Editing a nanobody against a BrnT family toxin

The target is a BrnT family toxin from Betaproteobacteria: MKYEFDPVKNASNIIKHGLSLEDAQWLEWETAYILEDTRKAYPERRYQALGLIEERLHMLVFCMPDSQTIRVISLRKANRREVKIYAENS

The starting nanobody, numbered sequentially along its chain: EVQLVESGGGLVQPGGSLRLSCAASGFNSFIYYMSWVRQAPGKGLEWIGRILLEIFISYNPSLKSLVTISRDNSKNTLYLQMNSLRAEDTATYYCARSKGGTYAMDYWGQGTTVTVSS

Modelled complex:
Amino acid sequence: MKYEFDPVKNASNIIKHGLSLEDAQWLEWETAYILEDTRKAYPERRYQALGLIEERLHMLVFCMPDSQTIRVISLRKANRREVKIYAENS
Amino acid sequence: EVQLVESGGGLVQPGGSLRLSCAASGFNSFIYYMSWVRQAPGKGLEWIGRILLEIFISYNPSLKSLVTISRDNSKNTLYLQMNSLRAEDTATYYCARSKGGTYAMDYWGQGTTVTVSS
């Protein structure tokens, strides 16, 4: 299983959220709550994962270019609404 | 409406192989932990394994050499391949949707019965 990301998006994510997209590798998938991202008609299927990194809930936007690869699009700490969604679905 | 429908059960001789299917509808099973669980007659539930996406697969260690979990996302369907079947593998086999990373399951199929007998 492989993580990948666009370096330009990584730089933007660090500026905007203080987090490297590399940190997605530490997300606890076992306890994650995942939604399909239907906010836009993306050219590929995108997903949102609410999952723990070091006991703090995060929101990861990703897609899967193949069955063994997670392409990380954005990563940030979860907001209050997302924490509530996670609690209601876990 | 969330539904899970198992199929592929039946009578099989010892040493045989069988592939079970779990057709999901009303939700995208790809983004949930989906489990296979079995119950032999007169026994408790025995967890077989689970899958998330196509890459996070875990098995009951005592069954790992006998089973393979896979899926076809285009059909929203899971599979359980069972090999070298023995009489103790006689059970009703269920698929179930897990809540997050817990083994608490919020939706179950009706089950499909596998009988291993001469």

All structures and binding effects here are predicted by computer rather than measured in a lab.

1. Would the nanobody edit F30->I change predicted binding? Yes, it weakens. Binder F30, in CDR1, rests against target Y47 and M64, whereas isoleucine only grazes Y47. The smaller side chain probably cannot span both. The starting design remains the template, the best design so far.

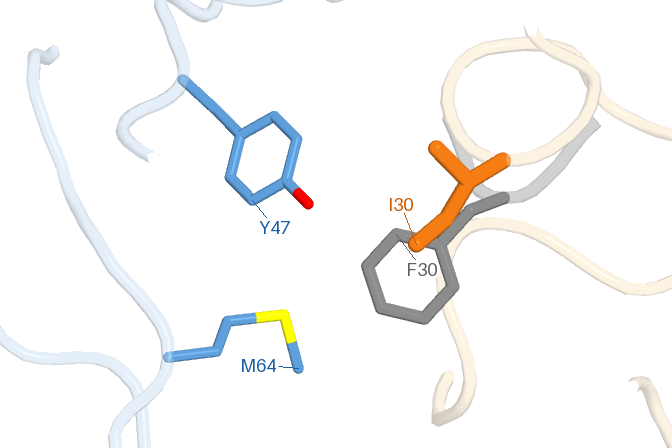
F30->I beside target Y47 and M64, with the old side chain gray, the new one orange and target residues blue. Dashes in these pictures mark polar contacts in a single prediction; only those that persist from model to model count as bonds in the text.

2. In what direction, if any, would F30->L, I55->V and G100->P move modelled binding? Downward. L30 keeps target Y47 but loses M64, and V55 keeps target M1 and Q68 but loses I70. New contacts, from binder P100 to target Y33 and binder L53 to target W29, apparently do not compensate, though no single edit can be blamed.

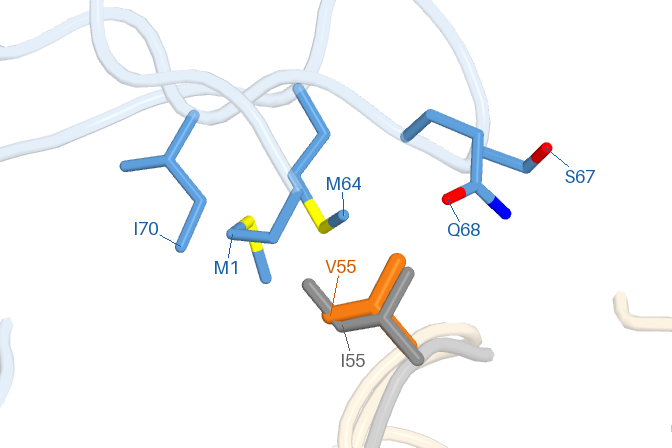
I55->V near target M1, Q68 and I70.

3. How does a variant with L52->W and L53->Y fare against the template? Far worse, by prediction. These CDR2 leucines lie against target I34 and M64, respectively. The variant cannot be placed reliably on the target, so crowding by the larger rings is only a plausible explanation.

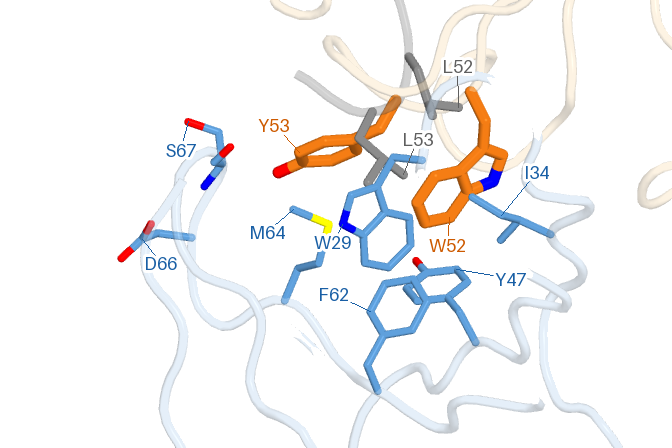
L52->W and L53->Y among target W29, I34, F62 and M64.

4. Would F30->N make the nanobody bind any differently? Yes, much more weakly in the model. No dependable arrangement of the complex emerges. A small polar amide is probably a poor substitute for the ring that covers target Y47 and M64, poorer even than isoleucine, which is at least hydrophobic.

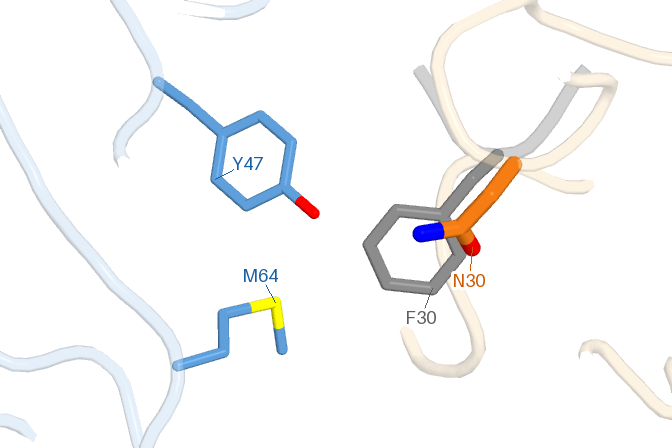
F30->N beside target Y47 and M64.

5. Which way, if any, would F30->V, L52->N and E54->P shift expected binding? Sharply downward. In the template, F30 meets target Y47 and M64, L52 meets target I34, and E54 meets target S67. The variant's placement is uncertain. Lost hydrophobic surface or proline's constraint on the loop could each contribute.

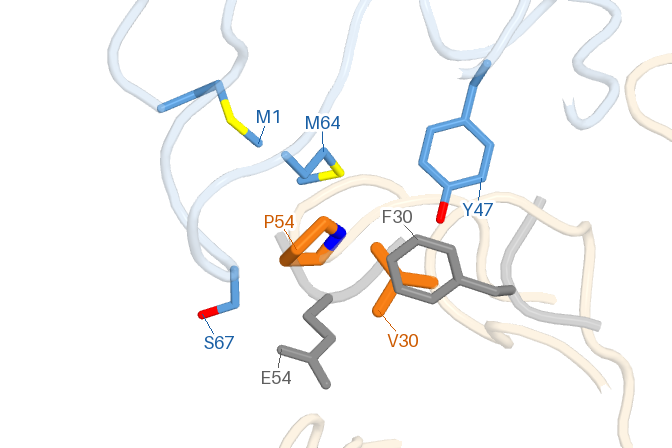
E54->P and F30->V with target M1, Y47, M64 and S67.

6. How does the nanobody fare with I31->L and G100->P? It is predicted to bind better. L31 keeps the same target partners, I34, L35 and Y47. In CDR3, G100 only skims target E30, T31 and A32, while P100 settles against target Y33, and binder Y103 gains contact with target E30. Proline may steady the loop, but its share cannot be separated from leucine's. Both edits enter the template.

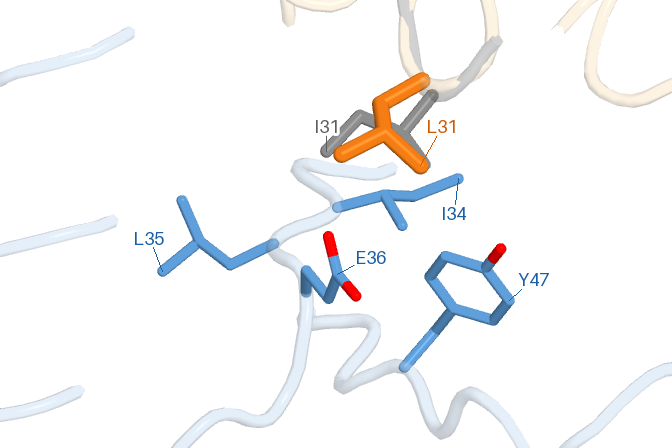
I31->L beside target I34, L35, E36 and Y47.

7. Would the binder edits L31->Q, Y33->L and P100->D alter computed binding? Yes, it becomes far weaker, with no trustworthy structure. Binder Y33 had touched target E30, while L31 lay on target I34, L35 and Y47, and P100 on target Y33. Putting polar groups against those last two, largely nonpolar surfaces may be costly.

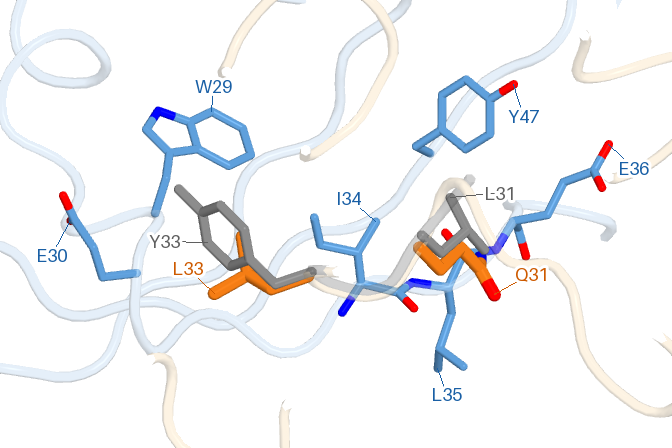
L31->Q and Y33->L, overlaid on the earlier design's pose, near target W29, E30, I34 and Y47.

8. Where, if anywhere, would E54->D take predicted affinity? Upward. Both acids only brush target S67, although neighbouring binder I55 trades target I70 for T69. The charge is unchanged and the side chain a little shorter; the contacts do not really explain the gain. D54 joins the template.

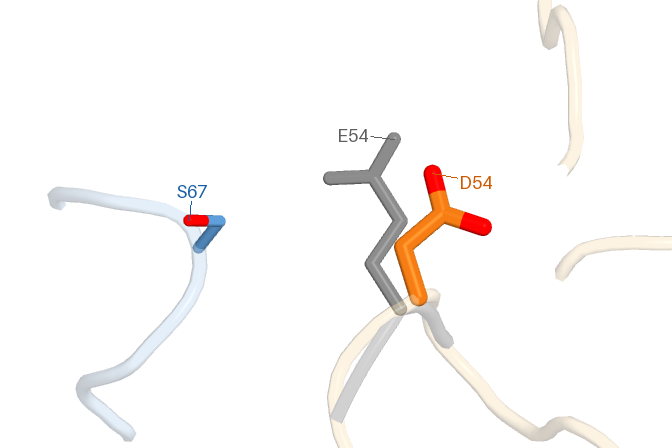
E54->D beside target S67.

9. How does a binder with Y33->W, I55->V and K99->S compare with the template? About equally, in the prediction. W33 keeps target W29 and E30 and adds hydrogen bonds to their backbone. V55 swaps target T69 for I70, and S99 gives up lysine's contact with target S90. Gains and losses may cancel, and the template is unchanged.

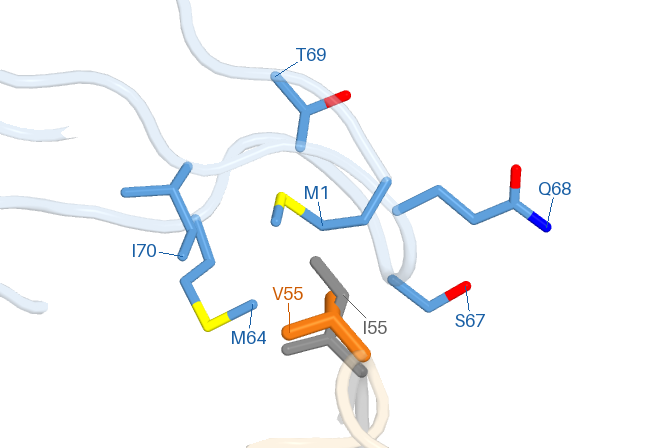
I55->V among target M1, M64, S67, Q68, T69 and I70.

10. Would F30->Y, F56->W and G101->Y make a difference to modelled binding? Yes, it is much weaker, and the binding geometry is unresolved. In the template, F30 covers target Y47 and M64, F56 nestles against target M1, W29 and I70, and G101 makes a backbone-to-backbone hydrogen bond with target T31. Each edit adds bulk where room may be limited.

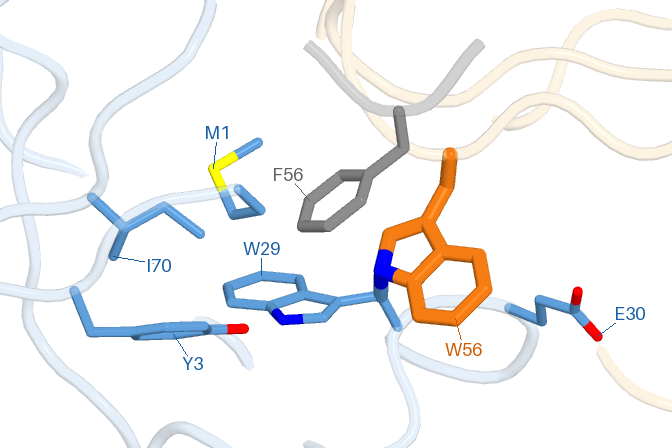
F56->W near target M1, Y3, W29 and I70.

11. In what direction, if any, would F56->V move computed binding? Steeply downward. Valine holds none of the ring's contacts with target M1, W29 and I70. Nearby, binder L53 loses target W29 and binder I55 loses target S67 and T69, although D54 gains closer contact with that serine. The ring seems to help seat the surrounding CDR2 loop.

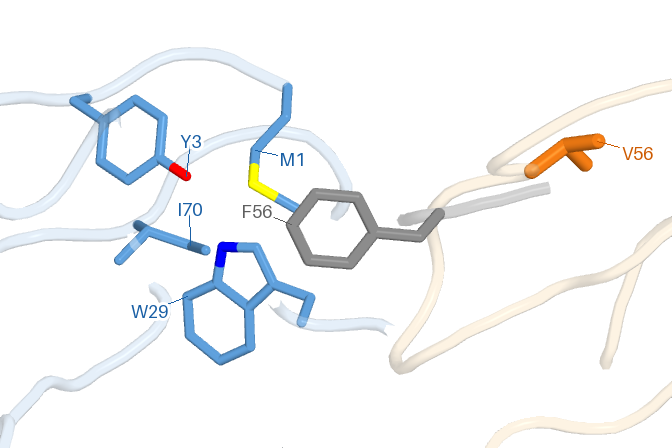
F56->V near target M1, Y3, W29 and I70.

12. How does I55->G fare against the template? Its expected binding is far worse. Isoleucine touches target M1, M64, S67, Q68 and T69, while the glycine variant has no reliable placement. Removing the side chain probably sacrifices that packing and may loosen the loop too.

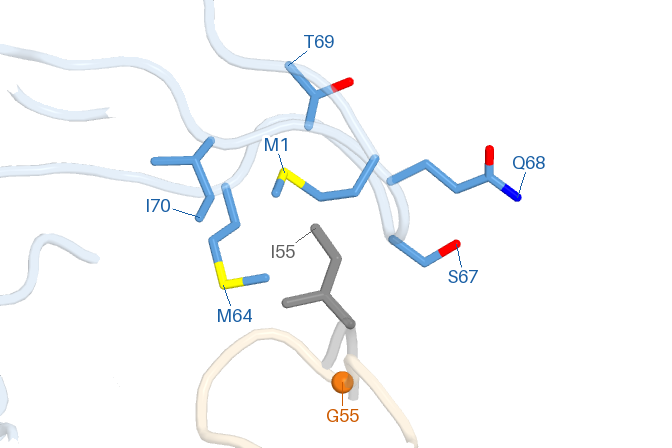
I55->G, overlaid on the earlier design's pose, near target M1, M64, S67, Q68 and T69.

13. Would F30->I, D54->I and Y103->I change the predicted grip on the target? Yes, it weakens greatly. I30 again loses target M64 and only grazes Y47. I103 keeps just a light touch on target E30, where tyrosine lay against E30 and T31. I54 sits closer on target S67 and I55 trades target Q68 for I70, but binder R50 and L52 lose target E30 and W29, respectively. Step 1 suggests that I30 accounts for part of the drop.

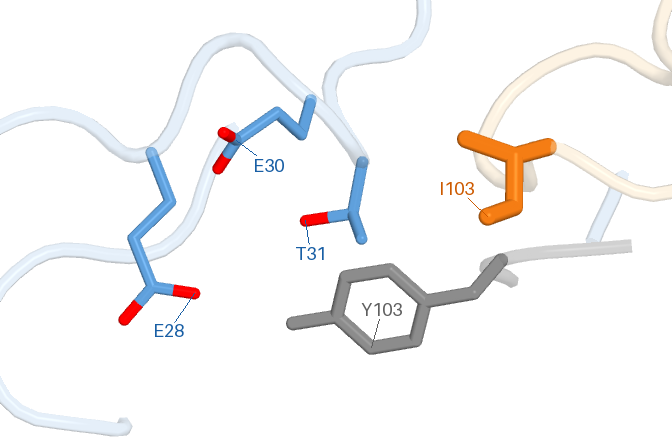
Y103->I beside target E28, E30 and T31.

14. Which way, if any, would Y32->M and I55->L push modelled affinity? Far downward. M32 loses a faint contact with target Y33, L55 exchanges target T69 for I70, and binder K99 leaves target S90. These modest changes do not explain so large a fall.

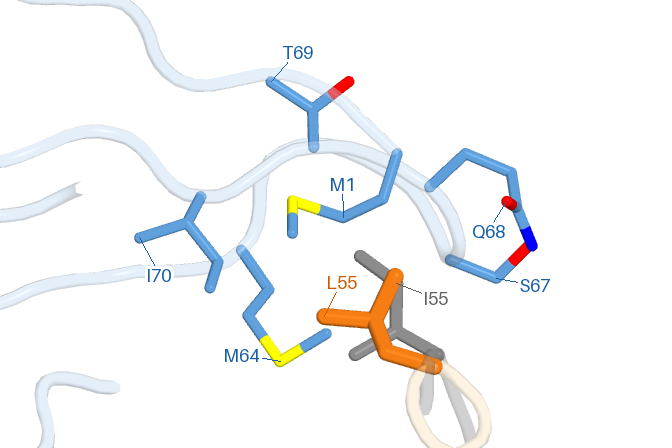
I55->L among target M1, M64, S67, Q68, T69 and I70.

15. How does the combination of I55->V, K99->S and Y103->G fare? It is computed to bind better. V55 keeps target M1, S67 and Q68, loses M64 and T69, and gains I70. S99 leaves target S90 and brushes E30, while G103 only skims target E30 and T31. With contacts mostly thinning, the cause of the gain is unclear. All three edits enter the template.

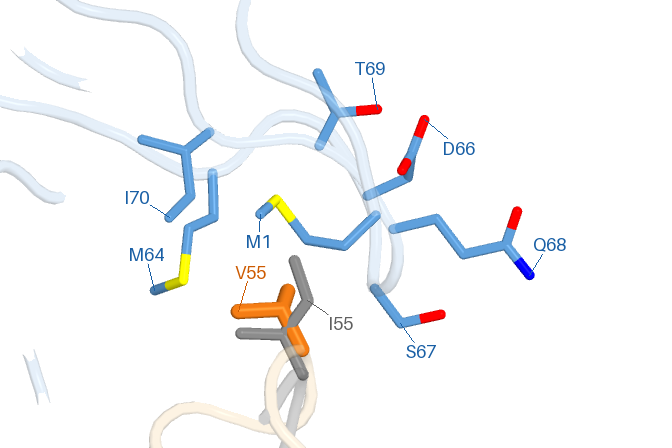
I55->V near target M1, S67, Q68 and I70.

16. Would D54->E leave predicted binding any different? No, it is essentially the same. Glutamate leans more fully on target S67, while binder L53 loses target W29. Aspartate's advantage in step 8 thus seems to depend on the surrounding sequence. The template keeps D54.

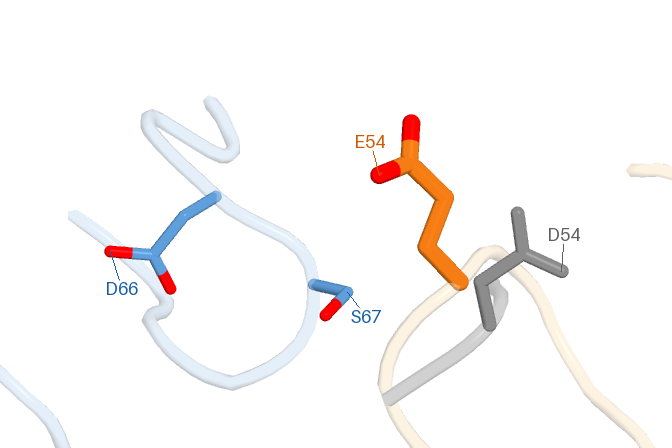
D54->E beside target D66 and S67.

The best design comes from step 15 and carries I31->L, E54->D, I55->V, K99->S, G100->P and Y103->G. It has a confidently modelled interface and is predicted to bind far better than the start.

Its sequence: EVQLVESGGGLVQPGGSLRLSCAASGFNSFLYYMSWVRQAPGKGLEWIGRILLDVFISYNPSLKSLVTISRDNSKNTLYLQMNSLRAEDTATYYCARSSPGTGAMDYWGQGTTVTVSS

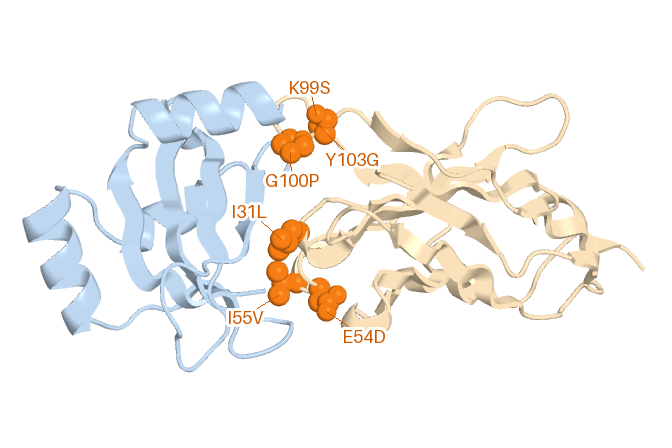
The final complex, with the target pale blue, the binder pale orange and side chains that differ from the start as orange spheres.

The predictions favor a largely hydrophobic interface carried by CDR1 and CDR2. Single edits give the clearest support to phenylalanine at binder position 30, against target Y47 and M64, and at 56, against target M1, W29 and I70. Position 55 needs a side chain, with isoleucine and valine both appearing in improved designs. Leucines at 31, 52 and 53 cover the patch around target I34.

At the polar edge, the favored design has a salt bridge from binder R50 to target E30 and a backbone hydrogen bond from G101 to target T31. It puts P100 against target Y33, accepts either acid at 54, and accommodates small residues at 99 and 103.

The predictions argue against shrinking binder F30 or F56, or stripping position 55 to glycine. More tentatively, since these edits came in groups, they discourage polar residues at 31, 52 and 100, bulkier aromatics at 30, 52, 53, 56 and 101, and pairing M32 with L55.